# Reshaping a nanobody against a bacterial helix-turn-helix protein

The starting design was a 119-residue nanobody (VHH) set against a bacterial HTH cro/C1-type domain-containing protein. Residues are numbered sequentially along each chain, not by an antibody scheme.

Target sequence: MKSLPNIHPGEVLLEEFIVPLGISQNALARATGVPPRRINEIVLGKRSVTADTAVRLAAALGTSERFWLGLQADYDLEEAHRALGPAVDRIARIAA

Starting nanobody: QVQLVESGGGLVQAGGTLKLSCAASGSNPRFLLMAWYRQAPGKQRELVASIDFKGRIEYADSVKGRFTISKDNAENTLYLRMNSLKPEDTAVYYCKAKAIVRGDLGDYWGQGTQVTVSS

Predicted structure:
Amino acid sequence: MKSLPNIHPGEVLLEEFIVPLGISQNALARATGVPPRRINEIVLGKRSVTADTAVRLAAALGTSERFWLGLQADYDLEEAHRALGPAVDRIARIAA
Amino acid sequence: QVQLVESGGGLVQAGGTLKLSCAASGSNPRFLLMAWYRQAPGKQRELVASIDFKGRIEYADSVKGRFTISKDNAENTLYLRMNSLKPEDTAVYYCKAKAIVRGDLGDYWGQGTQVTVSS
Repeated sequence: MKSLPNIHPGEVLLEEFIVPLGISQNALARATGVPPRRINEIVLGKRSVTADTAVRLAAALGTSERFWLGLQADYDLEEAHRALGPAVDRIARIAA
Repeated sequence: QVQLVESGGGLVQAGGTLKLSCAASGSNPRFLLMAWYRQAPGKQRELVASIDFKGRIEYADSVKGRFTISKDNAENTLYLRMNSLKPEDTAVYYCKAKAIVRGDLGDYWGQGTQVTVSS
């Protein structure tokens, strides 16, 4: 199957929230009560959005919590499929 | 709620051109990813082309150089210009979008538009 672009939640955080709001990563870190390195690493695609971070971002940015977790889940599932390739097709369904 | 409606399909002779449109209506969406898929009779649905919110574009190898994906953000419309059409391009073409809608993440599909390429 031809793959779609794999969009990290950090790209969405930066381009659809931080930049349009005109805030700094440090300001978002202060608003959410997390270390600035956490925000920076998420933006750079080096760190996953955990449930703790999702709750904090949702509160600060006015999204649902599942918005951030959904983006992360989509990213992780696509990465897993790319890594597994055809191997997933060889997994037998467990008989009920 | 976001609705996607495809249009522009039809019957065309081989070598011809068609332009598909996918219009989005409903809640004021912000699109993260928009794509065209197609499904020919007896085949699995396949990705044709995609464009994301950063403008990154992908094409299936079978359509590279013949098809062009584009979007109009002001009209919330996705396009697929199909040149040098072949009978093998005959399929139902579907629009797909991943979008931000009122702070939630949504995945949406259109109902499809038929493209038939005669030899």

The binder's Leu33 and Leu47 lay against Leu4, near the target's N-terminus. Its Phe53 covered the target's Ile7, Glu11, Val12, Glu15 and Glu16, flanked by salt bridges to Glu11 and Glu16. CDR3 reached across to the target's Ser64 and the helix bearing Phe67, Gly70, Leu71 and Asp74.

All structures, and all verdicts on whether a change helped, hurt or preserved binding, came from computation rather than experiment. Each design was made by swapping residues in the best binder so far, called the template, and was compared with it.

## CDR2 and its neighbors

The first design combined D52T in CDR2 with L105F in CDR3. Asp52 had grazed the target's Pro5 and Ile7, while Leu105 had rested on its Phe67, Gly70 and Leu71. The pair ranked far worse and was dropped. Thr52 settled against Pro5, but Phe105 shifted to Leu71 and Asp74, and the binder's Gly103 lost its backbone hydrogen bond to the target's Ser64. The larger ring may have displaced CDR3, though either swap could have been responsible.

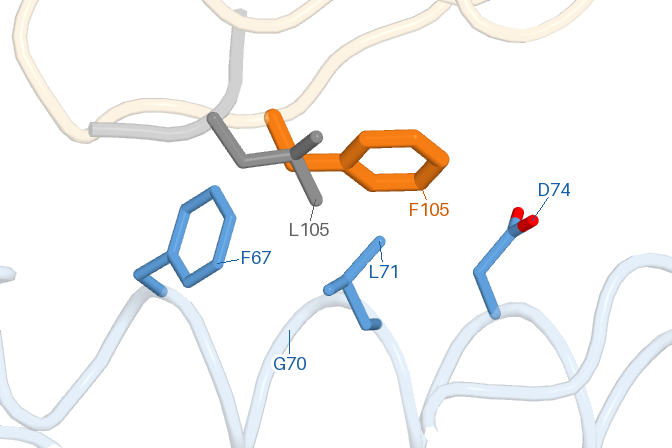
L105F beside the target's Phe67, Gly70, Leu71 and Asp74, with the old side chain gray, the new one orange and target residues blue. Throughout, dashed lines are the polar contacts of just the one model drawn; the text counts only contacts that most of the models share.

S50Y and K54R both altered CDR2, where Ser50 had only brushed the target's Leu4 and Pro5, and Lys54 had formed a salt bridge with its Glu11. Computed binding went up, and this design became the template. Tyr50 spread over Met1, Leu4 and Pro5, while Arg54 kept the bridge and also lay against Glu15. Both larger side chains covered more of the target, so either might have supplied the gain.

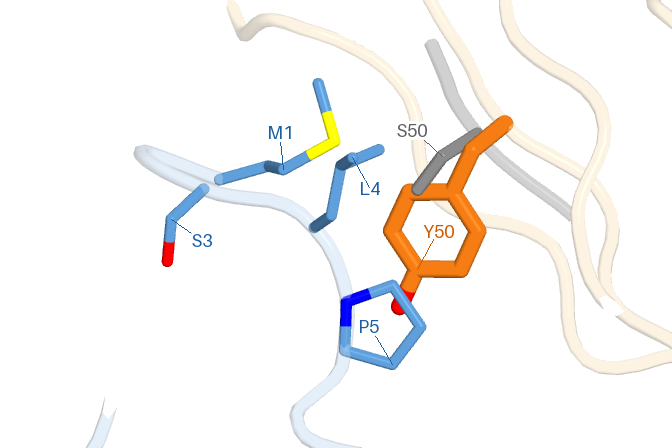
S50Y with the target's Met1, Ser3, Leu4 and Pro5.

Next came L32M in CDR1 and R54N. Leu32 had sat against the target's Val12, and Arg54 had paired with its Glu11. By the model, this design was much less likely to bind. Met32 only skimmed Ile7 and Val12, and Asn54 offered Glu11 a neutral hydrogen bond. The binder's Asp52 also ended up near Glu11, so weaker hydrophobic contact and a poorer charge balance were both plausible costs.

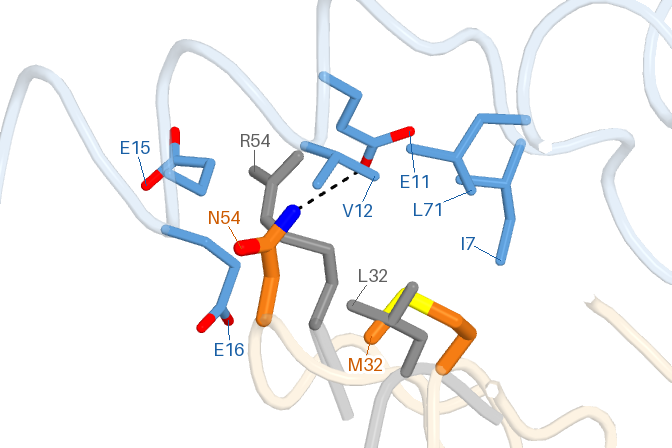
R54N and L32M with the target's Ile7, Glu11, Val12, Glu15, Glu16 and Leu71.

Y50T alone replaced the ring that had covered the target's Met1, Leu4 and Pro5. The design ranked about the same, and the template kept Tyr50. Thr50 touched only Pro5, which suggested that the ring's wider coverage added little. A visible contact need not contribute much to stability.

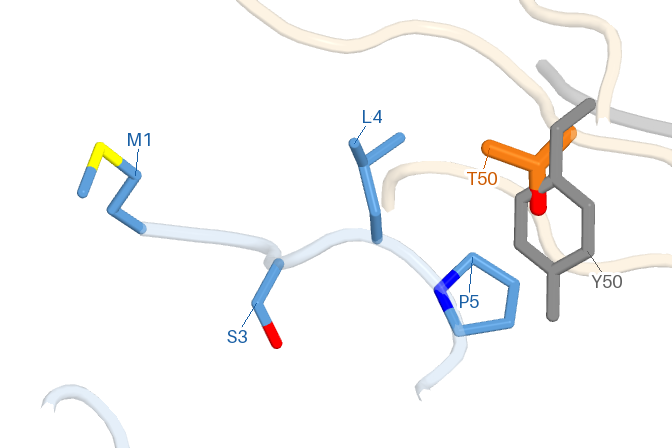
Y50T with the target's Met1, Ser3, Leu4 and Pro5.

Y50V changed that position again, together with F53H. Phe53 had covered the target's Ile7 and Val12 and the adjoining glutamates. These swaps were predicted to destabilize the complex. Val50 still reached Leu4 and Pro5, whereas His53 hydrogen-bonded to Glu11 and Glu16 but left Ile7 and Val12. Since position 50 had tolerated a similarly sized threonine, the lost hydrophobic contact at 53 was the likelier cause.

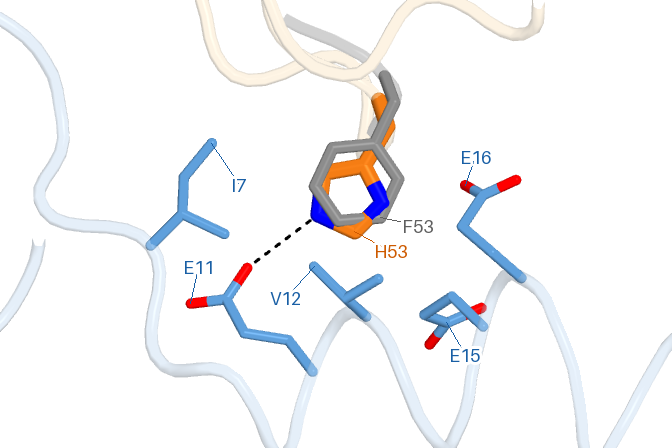
F53H with the target's Ile7, Glu11, Val12, Glu15 and Glu16.

The following design carried D52F, Y59F and I100V. In CDR2, Asp52 and Tyr59 had made glancing contact with the target's Pro5 and Met1, respectively. In CDR3, Ile100 had nestled against its Glu16, Phe17 and Phe67. Computed binding fell sharply, and the model could not place the nanobody reliably. With no trustworthy contacts to inspect, the loss could not be assigned to any one swap.

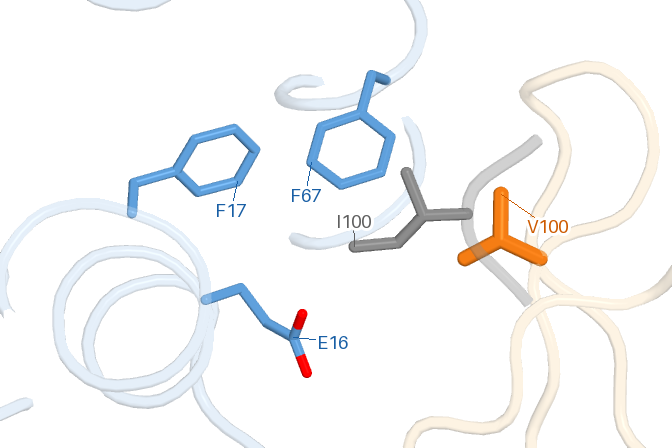
I100V with the target's Glu16, Phe17 and Phe67.

D52T was then made by itself, at a residue that had merely grazed the target's Pro5. It ranked far worse. Thr52 grazed Pro5 too, so its own contacts explained nothing. Elsewhere, the binder's Arg54 lost its bridge to Glu11, its Phe53 left Val12, and its Arg30 lost a hydrogen bond to the Glu16 backbone. In this template, Asp52 may have helped position the surrounding loops.

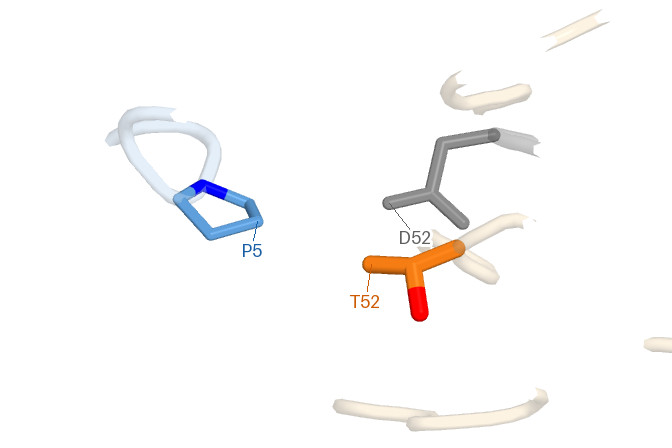
D52T beside the target's Pro5.

R54H, another single swap, replaced the arginine that had bridged to the target's Glu11 and leaned on its Glu15. The model rated this design less likely to bind. His54 touched both glutamates and hydrogen-bonded to Glu11, but formed no salt bridge. Histidine is mostly uncharged at neutral pH, so this acidic patch probably favored a full positive charge.

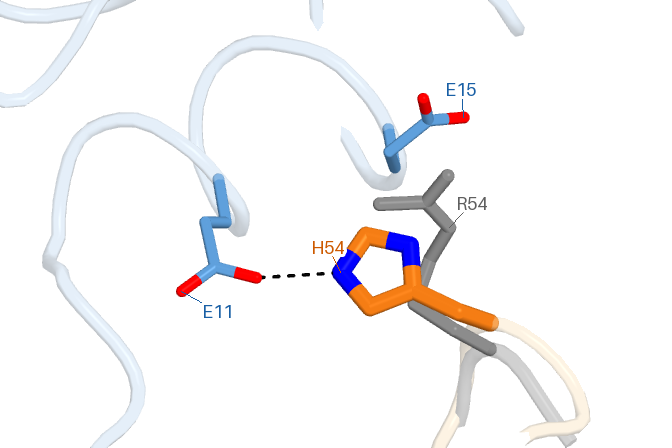
R54H with the target's Glu11 and Glu15.

## Contacts across the three loops

R30I in CDR1 was paired with G103R in CDR3. Arg30 had held the target's Glu16 by both side chain and backbone, and Gly103 had made a backbone hydrogen bond with its Ser64. The pair was predicted to destabilize the complex greatly. Ile30 hardly reached Glu16, and Arg103 turned to Thr63 and the Leu61 backbone. The binder's Leu105 also lost Phe67 and Gly70, suggesting that CDR3 had been disturbed on top of the lost salt bridge.

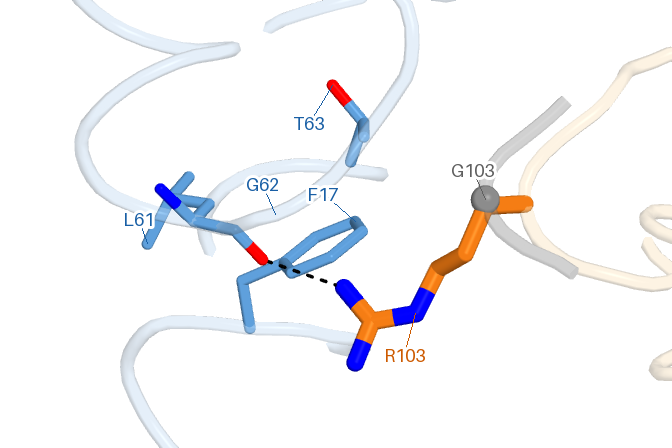
G103R with the target's Phe17, Leu61, Gly62 and Thr63.

L32Q, L105A and D107R came together. Leu32 had contacted the target's Val12, Leu105 had covered its Phe67, Gly70 and Leu71, and Asp107 had sat near its like-charged Asp74. Computed binding dropped steeply. Arg107 formed salt bridges with Asp74 and Glu78, but Gln32 made only faint contacts and Ala105 touched just Asp74. Better charge pairing apparently could not make up for removing both leucines.

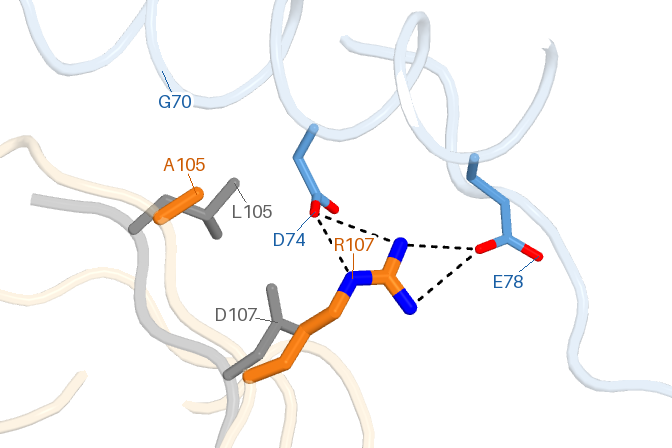
L105A and D107R with the target's Gly70, Asp74 and Glu78, the old binder laid onto the new pose.

Y50F, D52W and Y59I all fell in CDR2. Tyr50 had covered the target's Met1, Leu4 and Pro5, while Asp52 had brushed Pro5 and Tyr59 had brushed Met1. The design ranked far worse, and its pose shifted. Trp52 pressed against Ile7, Glu11 and Val12, Phe50 moved to Leu4 and Ile7, and Ile59 skimmed Leu4. The binder's Leu33 lost Leu4 and Pro5, so the bulky tryptophan may have gained contacts by pushing the nanobody out of place.

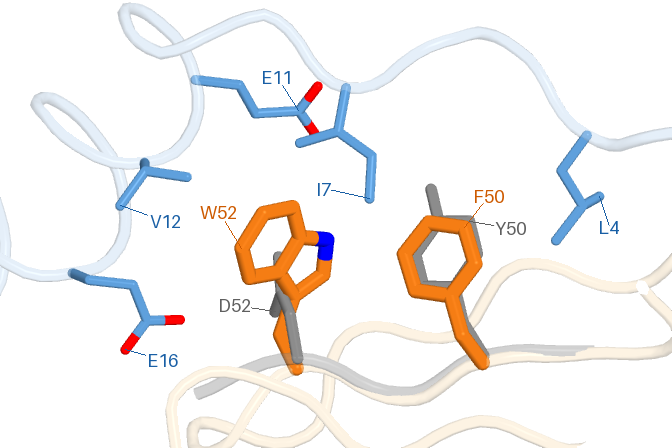
Y50F and D52W with the target's Leu4, Ile7, Glu11, Val12 and Glu16, the old binder laid onto the new pose.

Y50F appeared again with D52P and F53Q, changing the tyrosine on the target's N-terminus, the aspartate near its Pro5 and the ring over its Ile7 and Val12. This binder was far less likely to bind, by the model. Phe50 kept the tyrosine's contacts, but Pro52 made no lasting contact and Gln53 only hydrogen-bonded to Glu16. The salt bridges from the binder's Arg54 and Lys98 also vanished. Losing the ring, constraining the loop with proline, or both could have unsettled the interface.

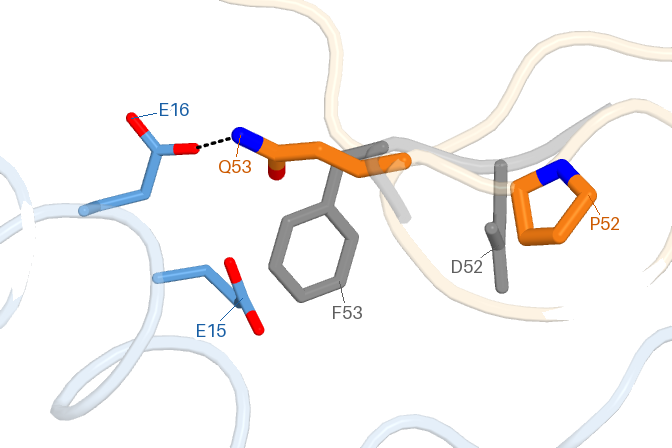
F53Q and D52P with the target's Glu15 and Glu16, the old binder laid onto the new pose.

R56H and D104G replaced CDR2's other salt bridge to the target's Glu11 and a CDR3 side chain hydrogen-bonded to its Ser64. Computed binding went down. Neither new residue stayed in touch with the target, and the binder's Gly103 lost its bond to Ser64 as well. A second consecutive glycine may have loosened CDR3, although the two swaps were not separated.

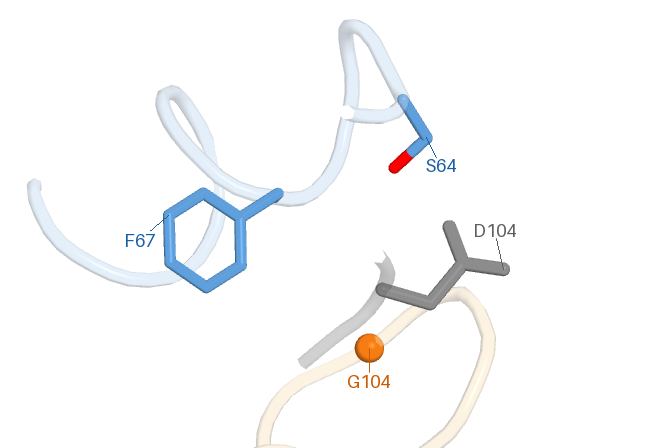
D104G with the target's Ser64 and Phe67.

R54P and G103L altered the arginine paired with the target's Glu11 and the glycine bonded to its Ser64. The predicted complex was strongly destabilized. Pro54 scarcely reached Glu11, while Leu103 lay against Phe17 and Thr63. As with G103R, the binder's Leu105 came off Phe67 and Gly70, hinting that a large side chain at 103 reshaped the loop. The lost charge at 54 probably hurt too.

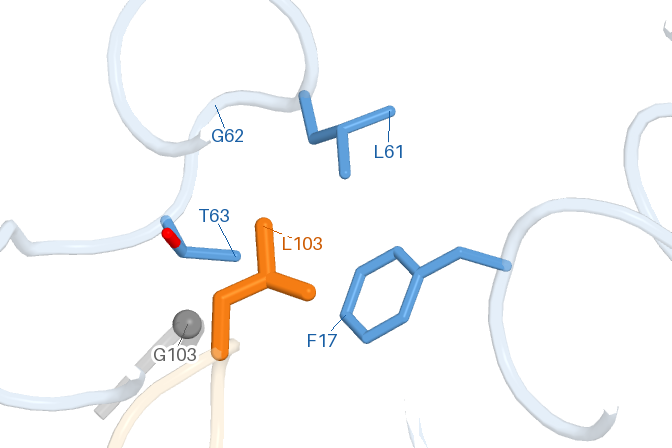
G103L with the target's Phe17, Leu61, Gly62 and Thr63.

N28I changed a CDR1 residue with no lasting target contact, while Y50S and R54K restored the starting residues in place of the tyrosine on the target's N-terminus and the arginine on its Glu11 and Glu15. The design ranked worse. Ile28 remained out of contact, Ser50 only brushed Leu4 and Pro5, and Lys54 kept Glu11 but not Glu15. Undoing the earlier gain seemed explanation enough.

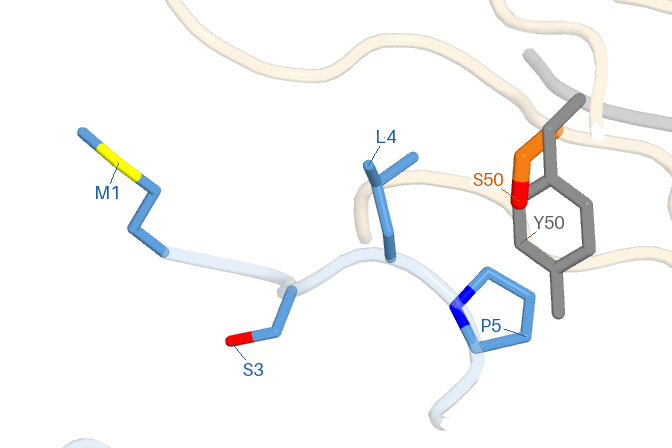
Y50S with the target's Met1, Ser3, Leu4 and Pro5.

## The Asp74 side and CDR1

D107Y alone changed the CDR3 aspartate that had sat close to the target's Asp74. The swap was predicted to stabilize the complex, and this design became the template. Tyr107 lay against Asp74 and hydrogen-bonded to it, probably turning a repulsion into a favorable contact. The gain came even though the binder's Leu47, Tyr50 and Glu58 all lost touch with the target's Met1.

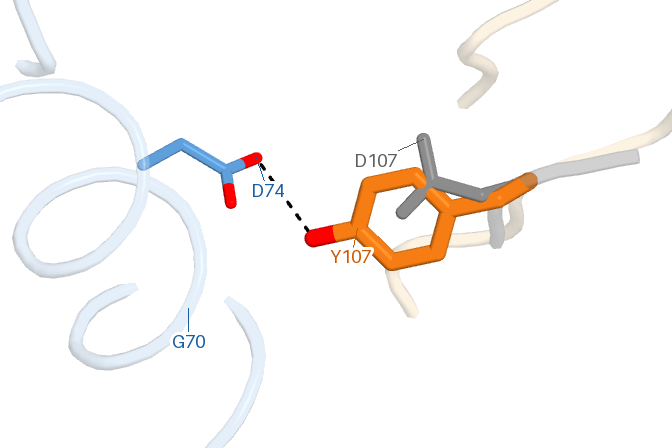
D107Y with the target's Gly70 and Asp74.

R30L, also made alone, replaced the arginine that had bound the side chain and backbone of the target's Glu16. By the model, binding became less likely. Leu30 still rested on Glu16 but could supply neither the salt bridge nor the hydrogen bond, and the binder's Ile100 lost Glu16 and Phe17. Position 30 therefore seemed to need arginine's polar tip as well as its bulk.

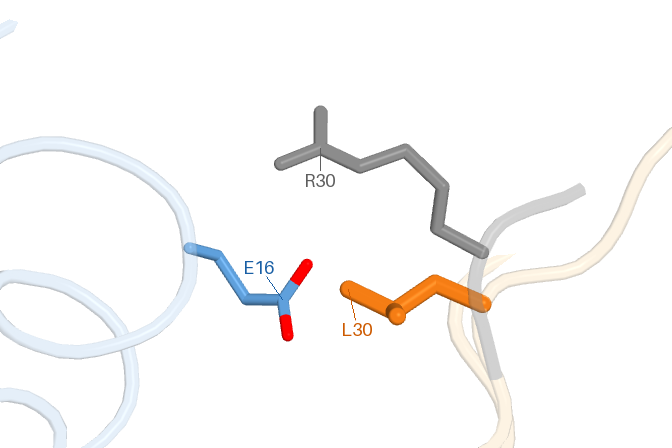
R30L beside the target's Glu16.

Y50F, E58K and L105Y followed. Tyr50 had lain on the target's Leu4 and Pro5, Glu58 had grazed its Lys2, and Leu105 had covered its Phe67, Gly70 and Leu71. Computed binding declined. Yet Phe50 and Lys58 both reached Met1, and Tyr105 kept the leucine's contacts while adding hydrogen bonds to Asp74 and the backbone of Gly70 and Leu71. The binder's Ile100 did lose Phe17, but the contacts offered no clear explanation.

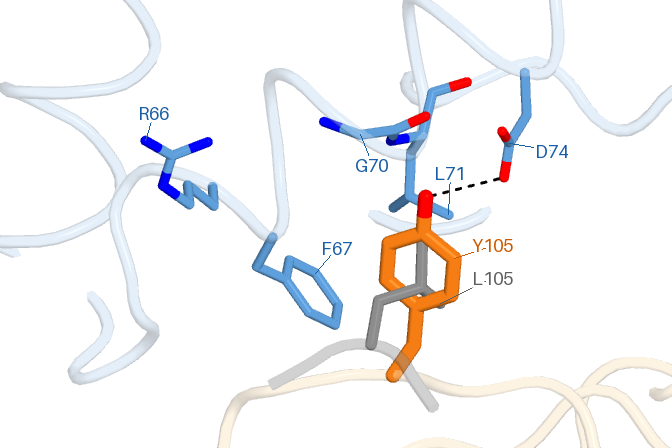
L105Y with the target's Arg66, Phe67, Gly70, Leu71 and Asp74.

N28S and A35D in CDR1 were combined with D52T. Asn28 had made no lasting contact, Ala35 had brushed the target's Leu4, and Asp52 had grazed its Pro5 and Ile7. The design ranked better and became the template. Asp35 lay against Leu4, Ser28 and Thr52 behaved like their predecessors, and the binder's Arg56 lost its bridge to Glu11. These contacts did not account for the gain. D52T alone had been very costly in an earlier template, so its effect probably depended on the surrounding sequence.

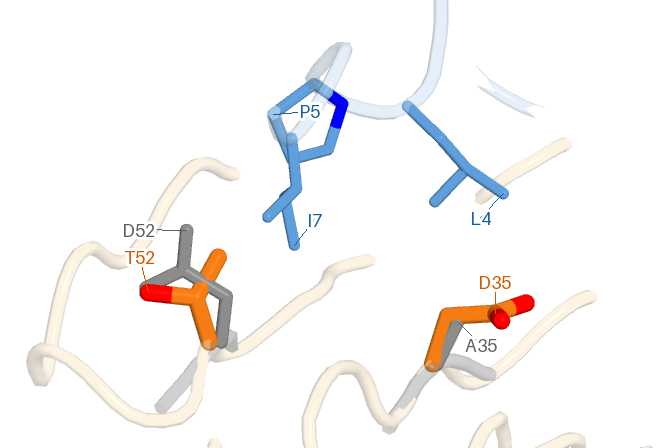
D52T and A35D with the target's Leu4, Pro5 and Ile7.

## The interface as a whole

That last design was the best overall. It carried N28S, A35D, S50Y, D52T, K54R and D107Y, ranked far better than the start, and had a confidently predicted interface.

Final nanobody: QVQLVESGGGLVQAGGTLKLSCAASGSSPRFLLMDWYRQAPGKQRELVAYITFRGRIEYADSVKGRFTISKDNAENTLYLRMNSLKPEDTAVYYCKAKAIVRGDLGYYWGQGTQVTVSS

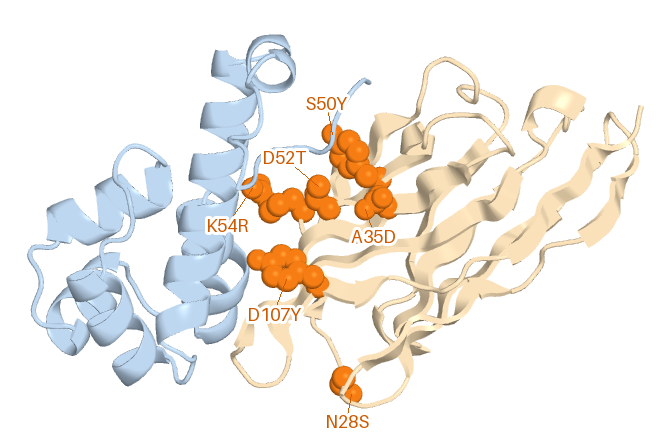
The final complex, with the target pale blue, the binder pale orange and side chains that differ from the start as orange spheres.

The predictions favored positive charge facing the target's glutamates: Arg30 at Glu16, and Arg54, which finally bridged both Glu11 and Glu15. At the target's Asp74, they favored a neutral, hydrogen-bonding Tyr107 over another acid, alongside the binder's Lys98 salt bridge.

The preferred designs also kept hydrophobic side chains on the target's nonpolar patches, although the evidence came from combined swaps. Phe53 covered Ile7 and Val12, Leu32 met Val12, Ile100 met Phe17 and Phe67, and Leu105 covered Phe67, Gly70 and Leu71. The binder's Gly103 and Asp104 held the target's Ser64. Facing the target's N-terminus, position 50 accepted tyrosine or threonine.

The predictions argued against neutral residues at binder positions 30 and 54, and less directly against polar ones at 53, bulky ones at 52 or 103, and replacing Leu105. Position 52 was best judged together with the rest of the sequence, and new hydrogen bonds or salt bridges did not rescue designs that gave up the central hydrophobic contacts.